Mutating a minibinder against phage regulatory protein CII

The target is phage regulatory protein CII (CP76) from Rhodanobacteraceae.

Target sequence: MNVVDAAHATVHDYPGGAETLALRLGLQAGILRHKVNPTYDRNHLTLAEADRLMGITGDVRILHALAASHGFALTPLDQVAQQKEDDVTALVLELVERSGGLAGTVRESLADGVITHSESKDTSHAGHLVQDIVVRLVAAIARKVRRQ

Starting binder sequence: SDTKLIEALIEALIKFIEKLVEILLELEDGEDSARTVIEKVEEATEKYEEKMEKAVEKSGSDDSDIGQIAEFLGQLIRQIHQAVVAALEKLAN

Folding the sequences together gives this model.
């Protein structure tokens, strides 16, 4: 999920949606809908608006999407959020899925006989997703072992 | 051929990931210390890097696109290795 899709989902999933959130942000609802619509280029969330959205809703999907796009994983500071990142079985399953995706991008890139710039970016992105989930898996195991 | 090389590179990558998961689960289960796991990850990294290098050499391929993919996969394995070792050395200390 990219940052714009995360922002759209945050606004859509909040009770009262854009009507409620726009009031709290000092915006018109139509403006907020445009700012989080992936198909509109003319309106954009400011960083301060995204921060306020996360603070108001308690929904940090925007933060996770931004971190992932830059090759970072988040470690939550409280125990409830950390329990979701401590599910080793789920992280292993995600690693297997992302590894299959990388293998698929490699096959597709070489099947056409010419690697395009777009295919090179797809393979690099798939590789970063594998690296991300490995780091998260190791961190989860390390936390579990450290507690014992 | 190029097809055989591609499949050999993909197989080496997938086998490395499978081995890595196996090694990390041994740490989680308490079967091995962090230091033992670090050593096993280093051995797996060397094994599958060498397997990729030998596949490229055996193929005799001079295709620059396939060469770029092989180099990328080798770098990815090394980056994963470095990240895993760095995290586990904190645990071992």

All structures and binding effects described here are computer predictions, not laboratory measurements.

The first mutant combines E28S and L88M. In the starting binder, our initial reference, E28 on helix 1 touches target V88 and I141 and forms a salt bridge with K144, while L88 on helix 3 rests on target V138. The modeled complex suggests tighter binding, and this mutant becomes the reference. S28 keeps the I141 contact and replaces the salt bridge with hydrogen bonds to K144, one involving backbone. M88 only grazes V138, and binder V84 and A87 lose touch with it. The new hydrogen bonds may explain the gain, but neither mutation is tested alone.

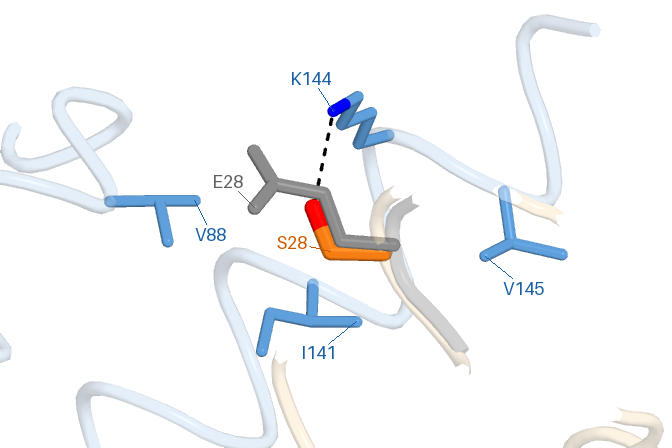
E28S near target V88, I141 and K144, with the old side chain gray, the new one orange and target residues blue. Each close-up shows one of several predicted models, with close polar atoms joined by dashes; the text counts only contacts that most of the models share.

Next is I14L, at a helix 1 position lying against target S99. As a result of this mutation, predicted affinity increases, and L14 joins the reference. It touches the same serine, so the contacts do not explain the gain; leucine's greater preference for helices may contribute.

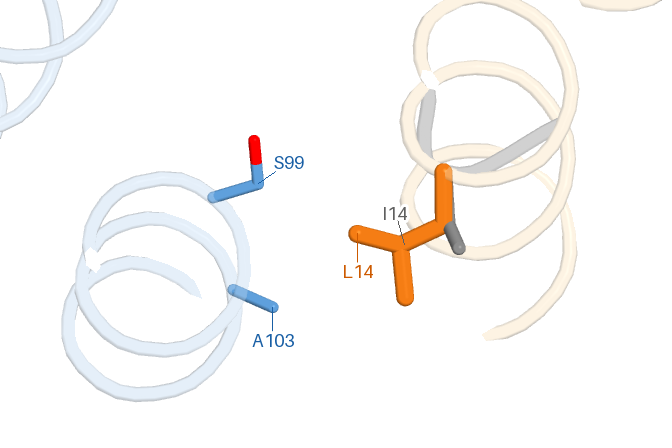
I14L beside target S99 and A103.

L24P replaces a helix 1 leucine that meets target L137 and V138. In summary, the prediction is a large setback, and the reference stands. The model finds no reliable binding arrangement. Proline lacks a backbone amide hydrogen, so it probably disrupts the helix as well as removing hydrophobic contact.

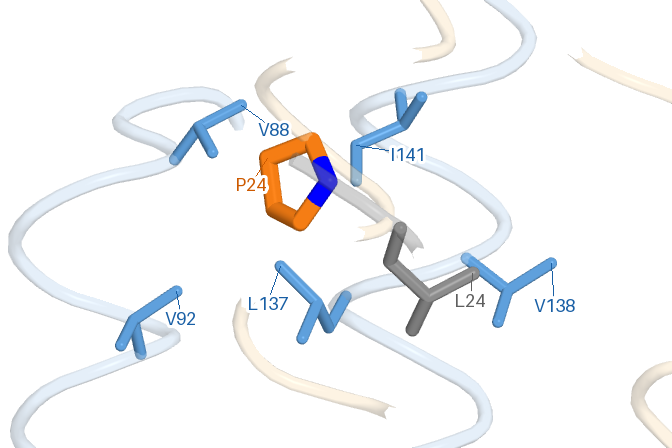
L24P overlaid on the reference pose, near target L137, V138 and I141.

Now I10A, A87T and L91Y come together. I10 on helix 1 contacts target V106 and R107; on helix 3, A87 lies by target V138 and L91 by A142 and V145. At a glance, the combination seems to hurt predicted binding badly, and it is dropped. Without a trustworthy pose, we cannot separate the effects of a smaller residue at 10, a more polar one at 87 and a bulkier one at 91.

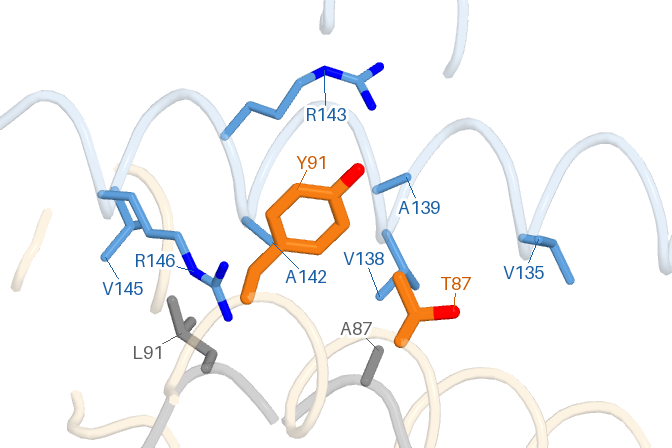
L91Y and A87T overlaid on the reference pose, near target V138, A142 and V145.

Another mutant pairs L91Y with V21I, whose helix 1 valine touches target V92. Within the binder, these changes sharply decrease predicted affinity and are not kept. I21 adds target L95, while Y91 leaves V145, lies against A139 and A142, and makes a backbone hydrogen bond to R146. Binder V84 and M88 gain contact with target V138, but binder S28 loses its backbone hydrogen bond to K144 and F72 leaves target G127. New contacts evidently need not mean a better fit.

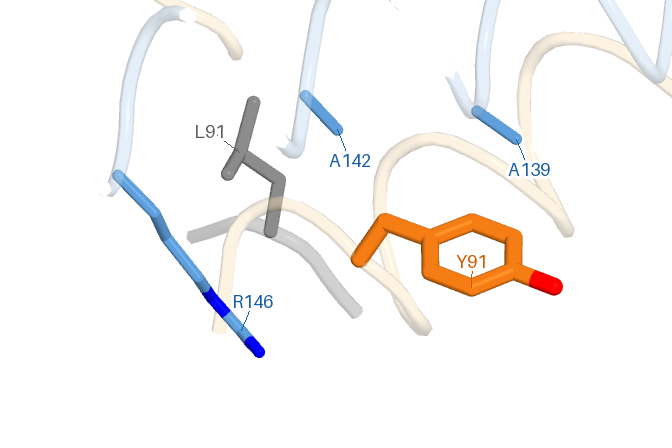
L91Y near target A139, A142 and R146, with the reference binder overlaid on the new pose.

L91Y is then combined with D65K. D65, on helix 3, touches target loop residue I115 and hydrogen-bonds to its backbone. The modeled complex suggests looser binding, so the reference is unchanged. K65 touches target G113 and I115 without that hydrogen bond, and Y91 retains A142 and V145. The S28 backbone bond and the F72 contact with G127 again disappear, and binder I66 leaves target L110. Either mutation could contribute.

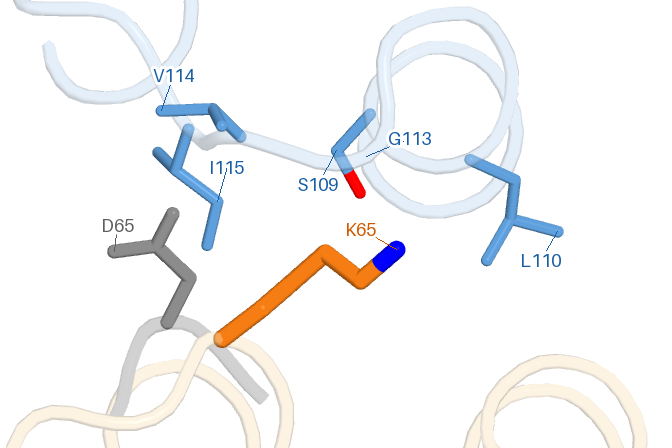
D65K beside target G113, V114 and I115.

E7D and L91K alter opposite ends of the interface: the helix 1 salt bridge to target R107, and the contact with target A142 and V145. As a result, predicted affinity falls steeply, and the mutant is discarded. No dependable pose emerges. Aspartate may be too short for the bridge, and lysine brings charge to a nonpolar patch, but both explanations are conjecture.

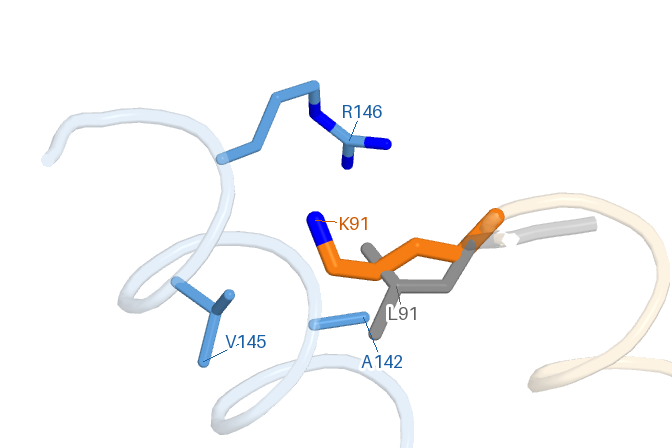
L91K near target A142, V145 and R146.

Here L91Y appears alone, replacing the leucine against target A142 and V145. The predicted verdict is a large setback, leaving the reference in place. Y91 keeps only A142, and the binder again loses the S28 backbone bond to K144, the I66 contact with L110 and the F72 contact with G127. Tyrosine is thus sufficient for a large predicted loss, perhaps because its ring shifts the binder enough to disturb distant contacts.

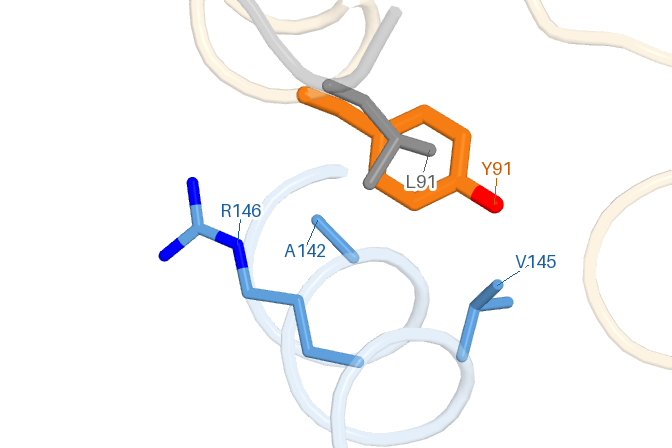
L91Y beside target A142, V145 and R146.

L27G is paired with L91I. L27 on helix 1 touches target I141 and V145, sharing the latter with L91. On a quick look, the pair seems very harmful to predicted binding and is set aside. The model cannot place the binder with confidence. Glycine removes a side chain and tends to destabilize helices, while isoleucine branches closer to the backbone than leucine; either could matter.

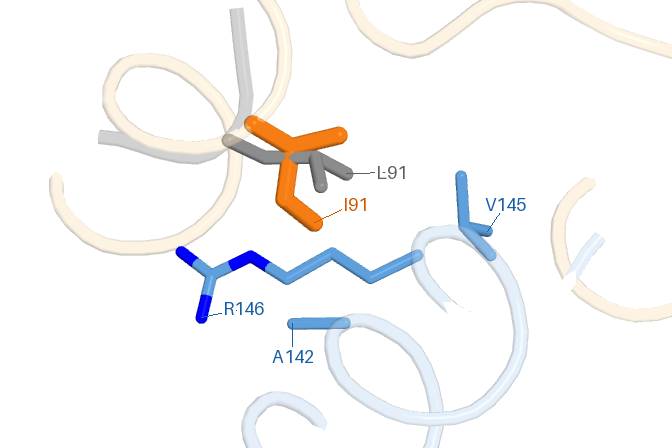
L91I near target A142, V145 and R146.

E7Q and L24F change the salt bridge partner of target R107 and the leucine against target L137 and V138. These changes greatly reduce the binder's predicted affinity and are not carried forward. The pose is again uncertain. Glutamine lacks the charge for a salt bridge, and phenylalanine may crowd the target helix, though their effects are not separated.

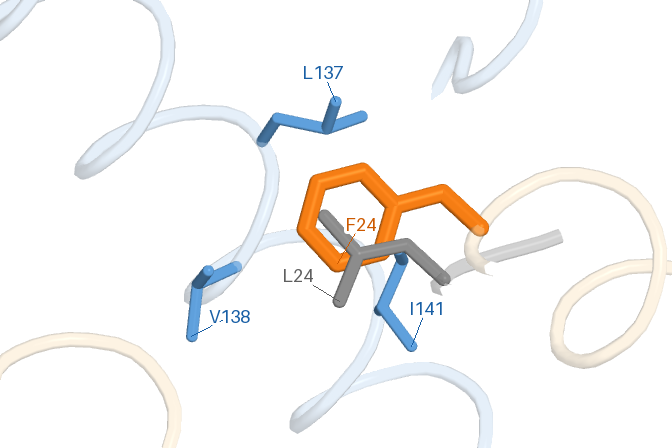
L24F beside target L137, V138 and I141.

L20F and S28L both lie on helix 1, where L20 touches target V134 and S28 touches I141 and hydrogen-bonds to K144. The model suggests weaker binding, and the reference stays. F20 adds target L95 and V138, binder L24 gains I141, and L28 rests on target V88 and K144 without hydrogen bonds. The extra nonpolar contact may fail to repay those lost bonds, or the ring may fit poorly.

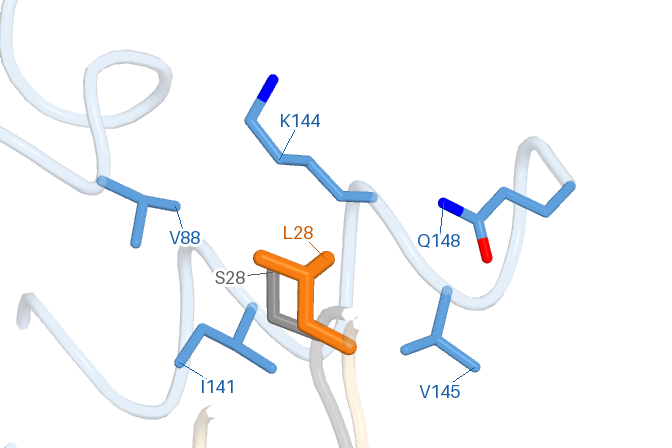
S28L near target V88, I141 and K144.

I10A, D65K and L91Y now appear together, replacing residues that meet target V106 and R107, I115, and A142 and V145, respectively. As a result, computed affinity drops greatly, and none is kept. A10 loses V106, K65 touches V114 and I115 without a hydrogen bond, and Y91 trades V145 for R146, including a backbone hydrogen bond. Binder L14 and V21 gain target A103 and L95, but the S28 backbone bond is lost. L91Y alone could account for a loss this large.

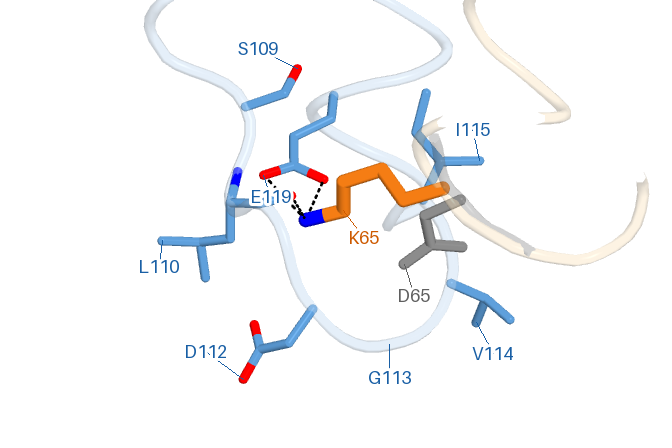
D65K beside target G113, V114 and I115.

The next mutant carries L13M, L27I and A92L. On helix 1, L13 touches target L102 and L27 touches I141 and V145; binder A92 on helix 3 has no persistent target contact. Overall, the prediction is an improvement, and this becomes the reference. M13 reaches A103 as well as L102, I27 keeps only V145, and L92 still makes no lasting contact. Binder Q79 now meets target Q131. Flexible methionine may fill its site better, but credit belongs to the set.

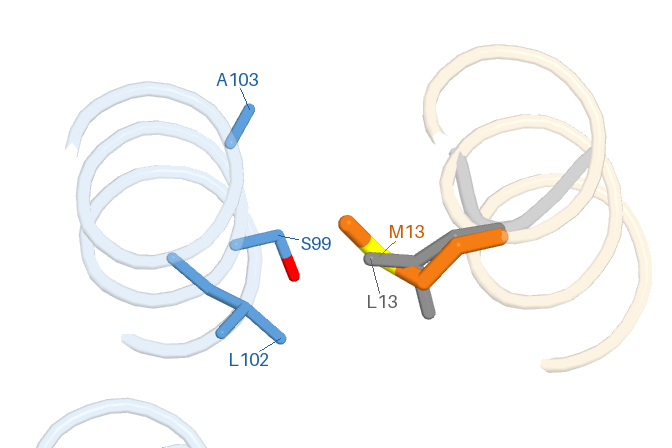
L13M near target S99, L102 and A103.

D65S changes the aspartate that hydrogen-bonds to the backbone of target I115. At first pass, it seems neutral for predicted binding, so the reference keeps D65. Serine preserves both the contact and the hydrogen bond, suggesting that a short polar side chain suffices without a negative charge.

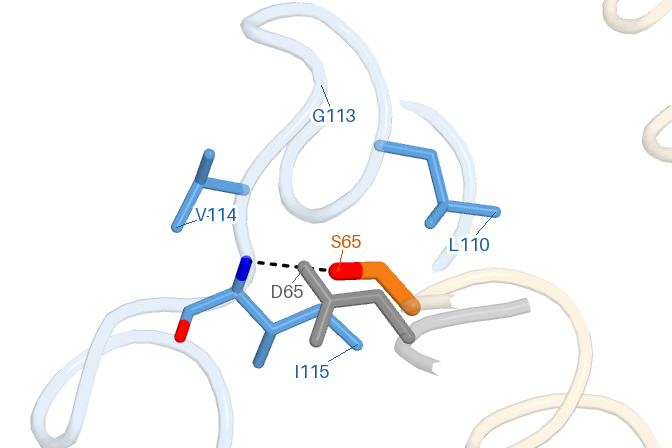
D65S beside target G113, V114 and I115.

L76D replaces a helix 3 leucine lying over target G127. This change strongly decreases the binder's predicted affinity and is not retained. D76 leaves G127 and hydrogen-bonds to target Q131, as does binder Q79. Glycine leaves room for a nonpolar side chain to lie close to the target helix, and the new bonds probably cannot offset losing that cover and partly burying a charge.

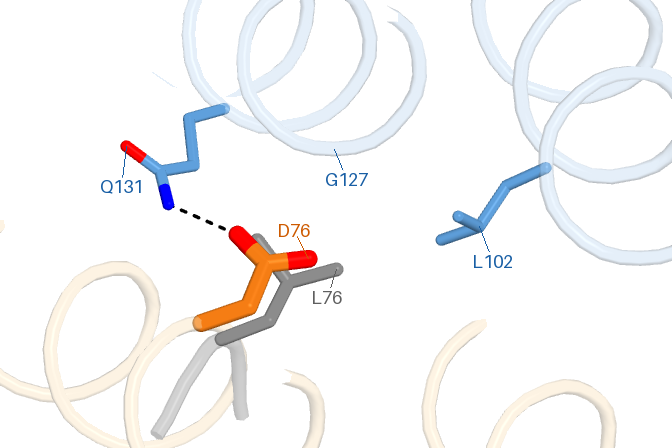
L76D near target L102, G127 and Q131.

I6V shortens a helix 1 residue touching target L110. The modeled complex suggests essentially unchanged binding, and the reference keeps I6. Valine still reaches L110, so the extra carbon appears dispensable.

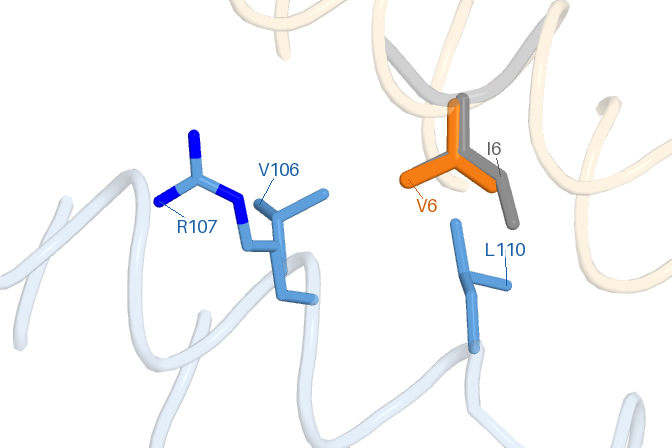
I6V near target V106, R107 and L110.

The best design carries L13M, I14L, L27I, E28S, L88M and A92L. It has a confidently modeled interface and is predicted to bind far better than the start.

Final binder sequence: SDTKLIEALIEAMLKFIEKLVEILLEISDGEDSARTVIEKVEEATEKYEEKMEKAVEKSGSDDSDIGQIAEFLGQLIRQIHQAVVAAMEKLLN

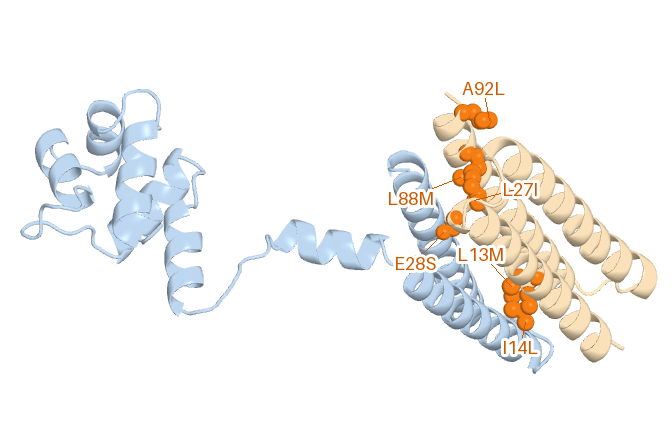
The final complex, with the target pale blue, the binder pale orange and side chains differing from the start as orange spheres.

For this target, the predictions favor a largely nonpolar face on binder helices 1 and 3. On helix 1, I10, M13, L14, I17 and V21 cover the target helix from V92 to R107, while L20, L24 and I27 meet the stretch from V134 to V145. Position 6 accepts isoleucine or valine. On helix 3, I66 and I69 meet target L110, F72 and L76 cover G127, I80 meets V134, and L91 fits against A142 and V145.

The favored polar partners are glutamate at 7 for target R107, serine at 28 for K144, and aspartate or serine at 65 for the I115 backbone, although position 7 is never varied alone. The clearest things to avoid are proline at 24, aspartate at 76 and tyrosine at 91, each enough for a large predicted loss. Alanine at 10, phenylalanine at 20 or 24, glycine at 27, and lysine or isoleucine at 91 occur only in unfavorable combinations, so the evidence against each is weaker.